A glutamate on a short helix marks one side of this site on Replication factor A protein 3 from Brettanomyces, next to a surface of strands and loops. The binder is an antibody Fv, numbered sequentially along each chain.

Target: MEAIRVNAKYIEQFPNRTVKVIGKLENFDASSKTGVLQSNGVVNLKFPANSPSYTKGKWYEFVATVDGTDSSLKVIEGVDMGDKLNEKAVNKMVDLCHKFPELFYDKSVSA

Starting Fv: VH: EVQLVESGGGLVQPGGSLRLSCAASGFDLSEYFIHWVRQAPGKGLEWVAYIYAKRGSTSYADSVKGRFTISADTSKNTAYLQMNSLRAEDTAVYYCARNDKYSTTPGRFGYWGQGTLVTVSS VL: DIQMTQSPSSLSASVGDRVTITCRASQSIPFTLAWYQQKPGKAPKLLIYSADNLKSGVPSRFSGSGSGTDFTLTISSLQPEDFATYYCQQYKSTPLTFGQGTKVEIK

Co-folded model of the target and the binder:
Amino acid sequence: MEAIRVNAKYIEQFPNRTVKVIGKLENFDASSKTGVLQSNGVVNLKFPANSPSYTKGKWYEFVATVDGTDSSLKVIEGVDMGDKLNEKAVNKMVDLCHKFPELFYDKSVSA
Amino acid sequence: EVQLVESGGGLVQPGGSLRLSCAASGFDLSEYFIHWVRQAPGKGLEWVAYIYAKRGSTSYADSVKGRFTISADTSKNTAYLQMNSLRAEDTAVYYCARNDKYSTTPGRFGYWGQGTLVTVSS
Amino acid sequence: DIQMTQSPSSLSASVGDRVTITCRASQSIPFTLAWYQQKPGKAPKLLIYSADNLKSGVPSRFSGSGSGTDFTLTISSLQPEDFATYYCQQYKSTPLTFGQGTKVEIK
């Protein structure tokens, strides 16, 4: 099953699920292994001990598991998305994913 | 446009009660942390409490715990601070504030009302 | 509880001066630090969040720096409208706590 696309608006609906999120990295702290992704709001990130460093101000897509207690994202992997994403367009795309889930989540794999 | 408007302040004797209101417009109050922050005359800022109606959670500063109760009526898009057993040290301007963005954690007060004055004096 | 200590408590400066205000946390708060400006008779206004991120609409002469326990707000070229009191605030954990404030006066 493909990971559900979320942002700050939707993340609390998916406790313990694997999700993906696009956003701009607001902060990264290597010593505490924490960060903040700006994705239609605040998305708190937890990184594994051996994670690569990520660069503040860059856009990323993270695949992560939603922590069931505090809704932070336990990051599995991240991909640099470049510098030219449009925040409003990304937010609209995520809204559409939740309004029309059959069009954006590959249900054909399940069926 | 996001707005927060406080009301209900006034003069009250020690041991008395007041209820403050924070009327929200331009957003759904239930989707955000709503805070009360107070400022005694000539003094700094002190966080008092929050409510996060989306998860049904509240939190209080130790100085008000057991005396103050924060609540929300989502049908009226309004938060309340019930203040009981008031003391002289509760004298302050009380601000209603909201997190600047969607978040599952409190803080980052991006929007503030203009405040309402509570005076506790005998 | 995390205590926030600001310095100085007040300062006077001329238009065009570089002003720095410091804030120290009693415990590490990696980057969960905000700065507010408050003018007399007005509510505070958020200037900086996450230690160094400038809120939209805030003039670029304002900047934040630091991490962990030591943080700085800098005004690179003080303007007459920057007369105000400035507060730092941690939001790592409840109770949310503010510094004592720094009053900036324009000569």
């Amino acid at each position: 099953m493909e990971a559900i696309r979320v942002n700050a608006k939707y993340i609390e609906q998916f406790p313990n699920r694997t999700v993906k999120v696009i956003g701009k990295l607001e902060n990264f702290d290597a010593s505490s292994k924490t960060g903040v992704l700006q994705s239609n709001g605040v998305v708190n990130l937890k990184f594994p001990a051996n994670s690569p460093s990520y660069t503040k101000g860059k856009w990323y897509e993270f695949v992560a598991t939603v922590d069931g207690t505090d809704s932070s994202l336990k990051v599995i992997e991240g991909v640099d998305m470049g510098d030219k994403l449009n925040e409003k367009a990304v937010n609209k795309m995520v809204d559409l994913c939740h309004k029309f889930p059959e069009l954006f989540y590959d249900k054909s794999v399940s069926a | 446009e996001v707005q927060l408007v406080e009301s209900g302040g006034g003069l009250v004797q020690p041991g008395g009660s007041l209820r403050l209101s924070c009327a929200a417009s331009g957003f759904d109050l239930s989707e955000y942390f709503i805070h009360w922050v107070r400022q005694a005359p000539g003094k700094g800022l002190e966080w008092v409490a929050y409510i996060y109606a989306k998860r049904g959670s509240t939190s209080y500063a130790d100085s008000v715990k057991g005396r103050f109760t924060i609540s929300a009526d989502t049908s009226k898009n309004t938060a309340y601070l019930q203040m009981n057993s008031l003391r002289a040290e509760d004298t302050a301007v009380y601000y209603c504030a909201r997190n600047d963005k969607y978040s599952t954690t409190p803080g980052r007060f991006g929007y503030w009302g203009q405040g309402t004055l509570v005076t506790v004096s005998s | 509880d995390i205590q926030m200590t600001q310095s100085p408590s007040s300062l006077s400066a001329s238009v065009g001066d570089r002003v720095t205000i410091t804030c120290r946390a009693s415990q590490s708060i990696p980057f969960t630090l905000a700065w507010y400006q408050q003018k007399p008779g007005k509510a505070p206004k958020l200037l900086i969040y996450s230690a160094d991120n400038l809120k939209s609409g805030v003039p670029s002469r304002f900047s934040g720096s630091g991490s962990g326990t030591d943080f700085t707000l800098t005004i690179s070229s003080l303007q007459p409208e920057d007369f105000a009191t400035y507060y730092c605030q941690q939001y790592k954990s409840t109770p949310l706590t503010f510094g004592q404030g720094t009053k900036v006066e324009i000569k």

All structures and binding effects here are computed, and none is measured. The starting heavy chain meets target E12 and V42, while the light chain lies along the strands around target N27 and V36. Each variant is built from the parent, meaning the best design so far.

## Variant 1

Heavy Y52K and R55T replace a hydrogen bond and a salt bridge to target E12. Heavy R108Q and light Y49S replace a salt bridge and packing at target E26. This variant is predicted to be the weaker binder.

Heavy K52 pairs with E12, but T55 only grazes it, and heavy Q108 and light S49 lose steady contact. The new charge pair probably cannot cover those losses.

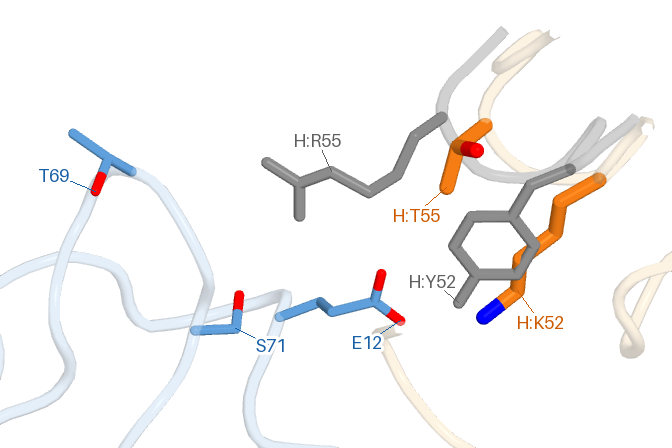
Heavy Y52K and R55T near target E12, with old side chains gray, new ones orange and target residues blue. Throughout, dashed lines are the polar contacts of just the one model drawn; the text counts only contacts that most of the models share.

## Variant 2

Heavy Y52 bonds to target E12, while heavy Y102 packs against target A8 and K9 and pairs backbones with V42. When you put in Y52D and Y102G, predicted affinity falls sharply.

No reliable pose emerges. Aspartate may repel E12, and glycine removes the packing and could loosen CDR-H3.

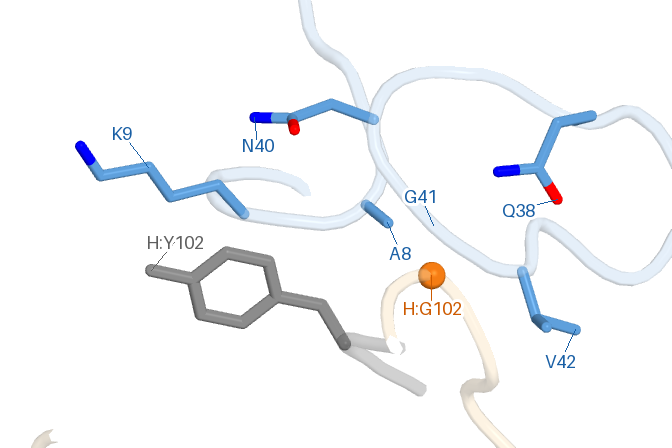
Heavy Y102G, overlaid on the parent's pose, near target A8, K9 and V42.

## Variant 3

Heavy T105D changes a residue that brushes target N44, and light F31W enlarges a ring lying across target N27, D29 and T34 through V36. The modelled interface is likely worse than the parent's.

The Fv docks differently, with light W31 against target F47, P48 and K74, and heavy D105 grazing target T18. Tryptophan may not fit the original patch.

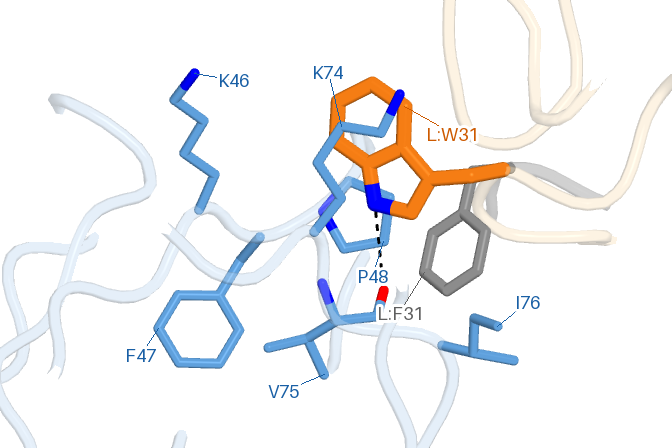
Light F31W near target F47, P48 and K74, with the parent overlaid on the new pose.

## Variant 4

Heavy S103Y enlarges a serine resting on target V42. Light N53S shortens an asparagine that bonds to target N27 and the E26 backbone. The result is predicted to be a much weaker binder.

The model cannot place it with confidence. Tyrosine could crowd V42, and serine may fall short of the strand.

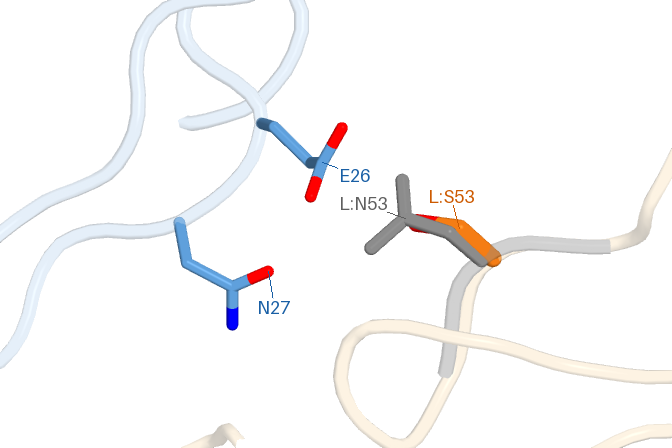
Light N53S, overlaid on the parent's pose, beside target E26 and N27.

## Variant 5

Heavy Y52G and R55N replace partners of target E12, heavy T105R sits by target N44, and light F31I replaces the ring over target T34 through V36. With these in, expected affinity drops steeply.

There is no dependable pose, plausibly because the helix and strand contacts are disturbed together.

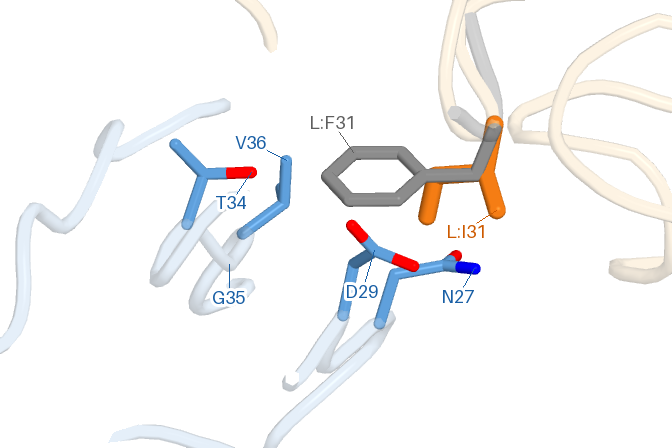
Light F31I, overlaid on the parent's pose, near target N27, D29 and V36.

## Variant 6

Heavy R55G removes a salt bridge to target E12, and light N53M replaces the amide bonding to target E26 and N27. The computed interface is far poorer than the parent's.

Docking is uncertain. Neither new side chain can supply the old polar interactions, which may explain the loss.

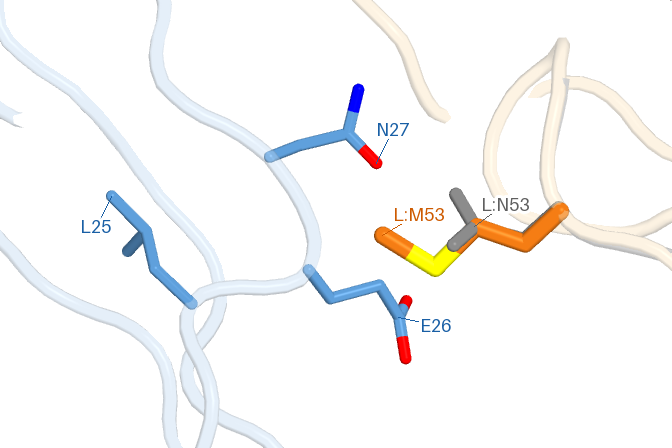
Light N53M, overlaid on the parent's pose, beside target E26 and N27.

## Variant 7

Heavy K101E reverses a charge lying against target G41, and heavy Y102I replaces the ring on target A8 and K9. This variant is predicted to be the stronger binder and becomes the parent.

Heavy E101 hydrogen-bonds to target Q38, although it sits near the like-charged E26. Heavy I102 keeps the A8 packing and the backbone bond to V42. The Q38 bond may help, but the mutations are not tested separately.

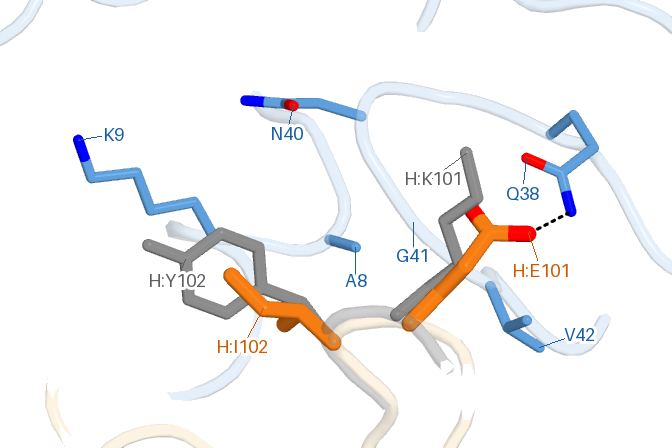
Heavy Y102I and K101E near target A8, Q38, G41 and V42.

## Variant 8

Heavy R108 pairs with target E26, and light N53 now bonds to target K56. When you introduce heavy R108S and light N53L, predicted affinity falls a long way.

Heavy S108 has no steady contact. Light L53 packs against E26, but light Y49 loses its packing there and S50 its hydrogen bond. A hydrophobic contact is probably a poor trade for polar partners around a carboxylate.

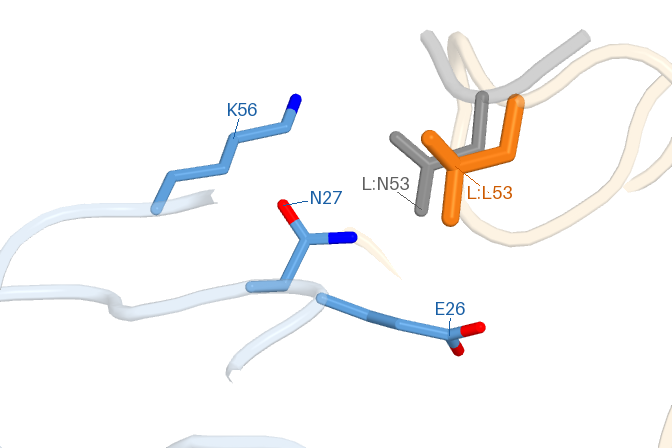
Light N53L near target E26, N27 and K56.

## Variant 9

Heavy Y52R replaces the tyrosine bonded to target E12, and light T32F enlarges a residue with no steady contact. The modelled interface is likely better, so both mutations carry forward.

Heavy R52 forms a salt bridge with E12, and light F32 packs on target V36, though heavy E101 loses its Q38 bond. Charge pairing and added hydrophobic burial could each contribute.

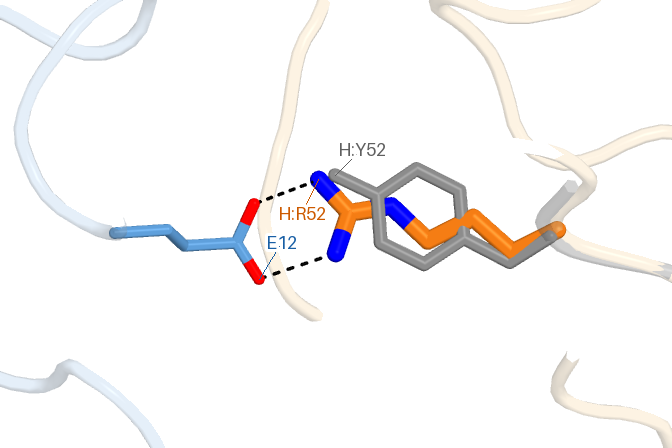
Heavy Y52R beside target E12.

## Variant 10

Light F31W enlarges the ring on the strand patch, now including target F28. Light N53T changes a residue that only skims target E26 and N27. This is predicted to be a far weaker binder.

No convincing pose is found. Both tryptophan variants lose the original docking, hinting at excess bulk, though each has a second mutation.

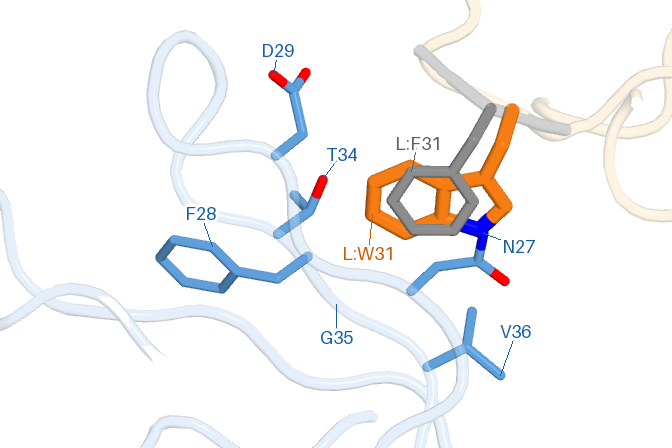
Light F31W near target N27, F28 and V36.

## Variant 11

Heavy S103 rests on target V42, and heavy T104 on target E12 and S71. Put in S103T and T104I, and computed affinity falls markedly.

Heavy T103 hardly reaches V42, I104 keeps the same neighbours, and heavy R55 loses a bond to the E12 backbone. The added bulk may shift the loop, but these small contact changes do not explain so large a drop.

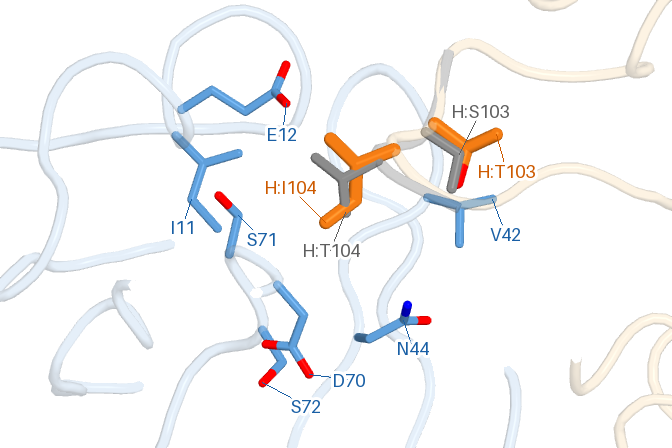
Heavy T104I and S103T near target E12, V42 and S71.

## Variant 12

Heavy R52N and T104N change residues on target E12. Light F32T removes the ring from target V36, and light N53H changes a marginal contact with target E26 and N27. The predicted interface is much worse than the parent's.

Heavy N104 bonds to target N44 and the D70 and S71 backbones, and light H53 to the E26 backbone. Heavy N52 and light T32 lose steady contact, however, and the new bonds apparently fail to compensate.

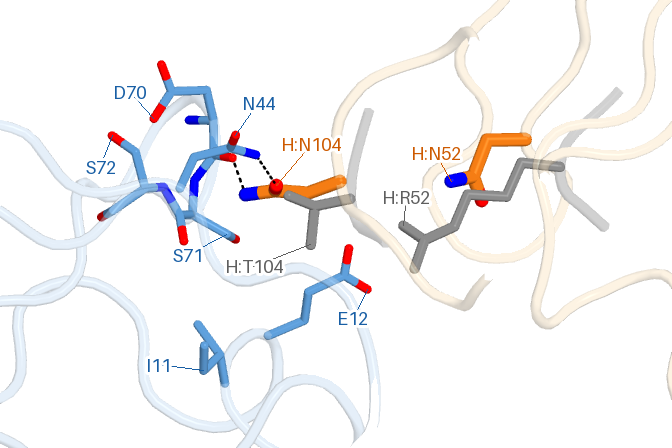
Heavy T104N and R52N near target E12, N44, D70 and S71.

## Variant 13

Heavy R52E and T104D change residues touching target E12, heavy I102L one on target A8, and heavy T105S one now bonded to target N44. The variant is expected to bind far more weakly.

Its placement is unresolved. Repulsion between the new carboxylates and E12 is a reasonable guess.

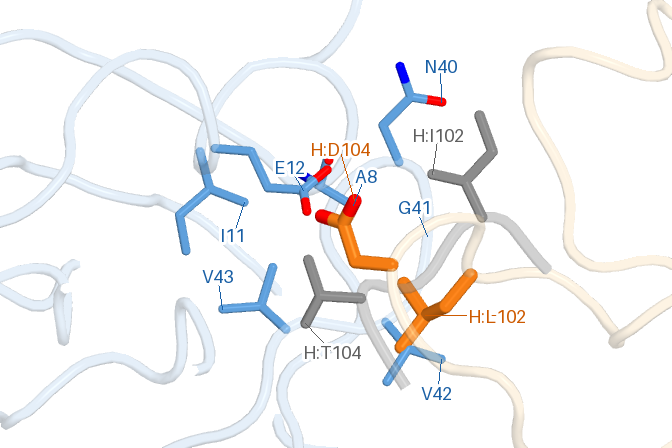
Heavy T104D and I102L, overlaid on the parent's pose, near target A8, E12 and V42.

## Variant 14

Heavy R52 pairs with target E12, and light F31 covers the strand patch. When you make heavy R52Y and light F31Y, predicted affinity drops substantially.

Heavy Y52 hydrogen-bonds to E12 in place of the salt bridge. Light Y31 bonds to target T34 and the G35 backbone, but light F32 comes off V36. The lost charge pair and disturbed packing may outweigh the extra hydrogen bonds.

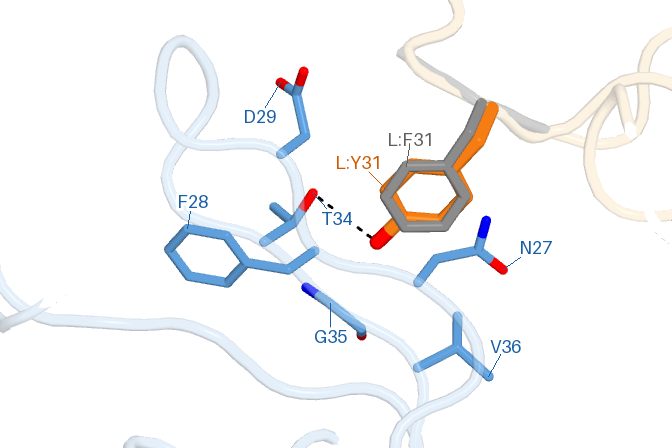
Light F31Y near target T34, G35 and V36.

## Variant 15

Heavy T58I changes a residue without steady contact, heavy I102Y one on target A8, heavy T104V one on target E12 and S71, and light F32Y one on target V36. The modelled interface is about equal to the parent's, and the parent stays.

Heavy Y102 reaches target K9, V104 keeps its packing, and light Y32 adds a bond to target N44. Heavy R55 loses its E12 backbone bond and E101 leaves target G41, so gains and losses may cancel.

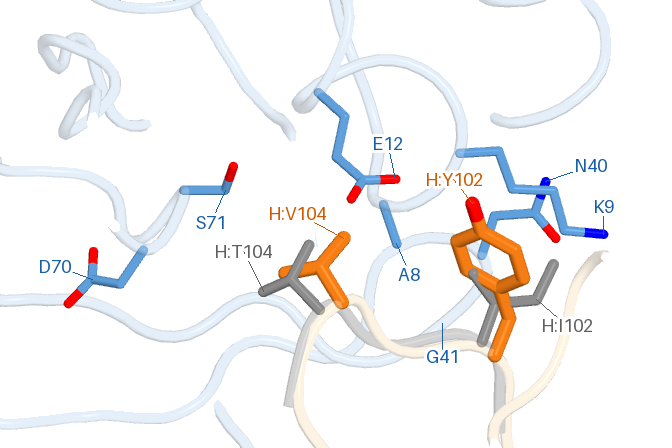
Heavy I102Y and T104V near target A8, K9, E12 and S71.

## Variant 16

Heavy S30G changes a residue with no steady contact, and heavy K54R one that grazes target K9 and E12. Heavy I102Y sits on target A8, and light P30I on target D29. This variant is predicted to be the stronger binder and takes over as parent.

Heavy Y102 adds K9 packing and a hydrogen bond to E12, and heavy E101 regains target Q38. Light I30 and F32 both reach target T34, while heavy G30 and R54 make no lasting contact. Fuller packing may explain the gain, though I102Y also appears in the neutral variant 15.

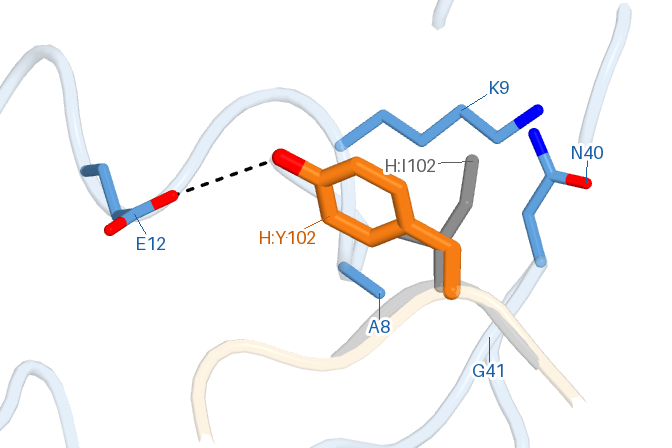
Heavy I102Y near target A8, K9 and E12.

## Variant 17

Heavy R55P replaces a salt bridge to target E12, and heavy E101D shortens the partner of target Q38. Light F32R replaces the ring on target T34 and V36, and light D52E lengthens the partner of target N27 and K56. Together they make computed affinity fall sharply.

No trustworthy pose results. Proline may distort CDR-H2, and arginine seems ill suited to covering V36.

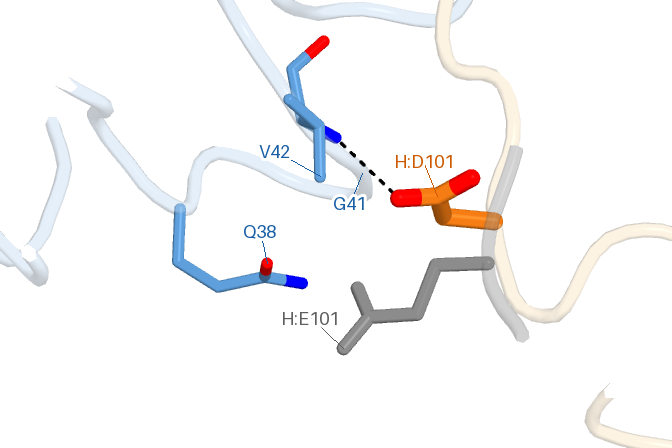
Heavy E101D near target Q38, G41 and V42.

## The best design

Variant 16 is the best overall, with a confidently modelled interface and much better predicted binding than the start. It carries heavy S30G, Y52R, K54R and K101E, plus light P30I and T32F. Heavy 102 is back to tyrosine.

Final Fv: VH: EVQLVESGGGLVQPGGSLRLSCAASGFDLGEYFIHWVRQAPGKGLEWVAYIRARRGSTSYADSVKGRFTISADTSKNTAYLQMNSLRAEDTAVYYCARNDEYSTTPGRFGYWGQGTLVTVSS VL: DIQMTQSPSSLSASVGDRVTITCRASQSIIFFLAWYQQKPGKAPKLLIYSADNLKSGVPSRFSGSGSGTDFTLTISSLQPEDFATYYCQQYKSTPLTFGQGTKVEIK

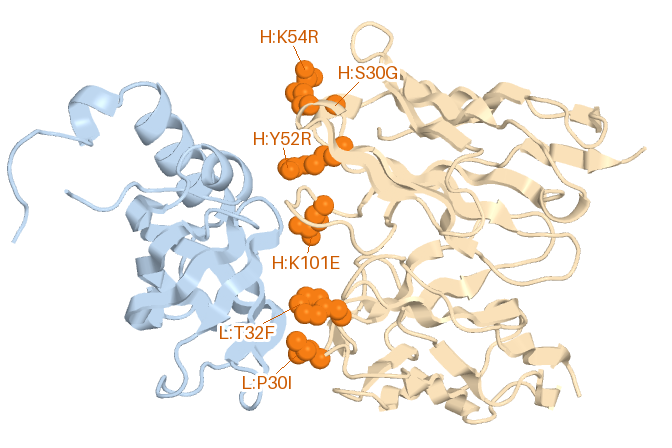
The final complex, with the target pale blue, the binder pale orange and side chains that differ from the start as orange spheres.

## What this target wants

The predictions favor positive partners for the target's glutamates: heavy R52 and R55 at E12, and heavy R108 at E26, backed by light Y49 and S50. Heavy E101 suits target Q38, and light D52 suits target N27 and K56.

On the strand patch, they favor phenylalanine at light 31, flanked by isoleucine at 30 and an aromatic ring at 32. In CDR-H3, they favor tyrosine or isoleucine at heavy 102, keeping the backbone bond to target V42, with small residues at 103 and 104.

They disfavor acids facing target E12, removing heavy R55 or R108, and replacing light F31. Every variant that changes light N53 also fares much worse, although it has no steady contact in the final model. Since all mutations come in groups, these preferences at single positions remain inferences.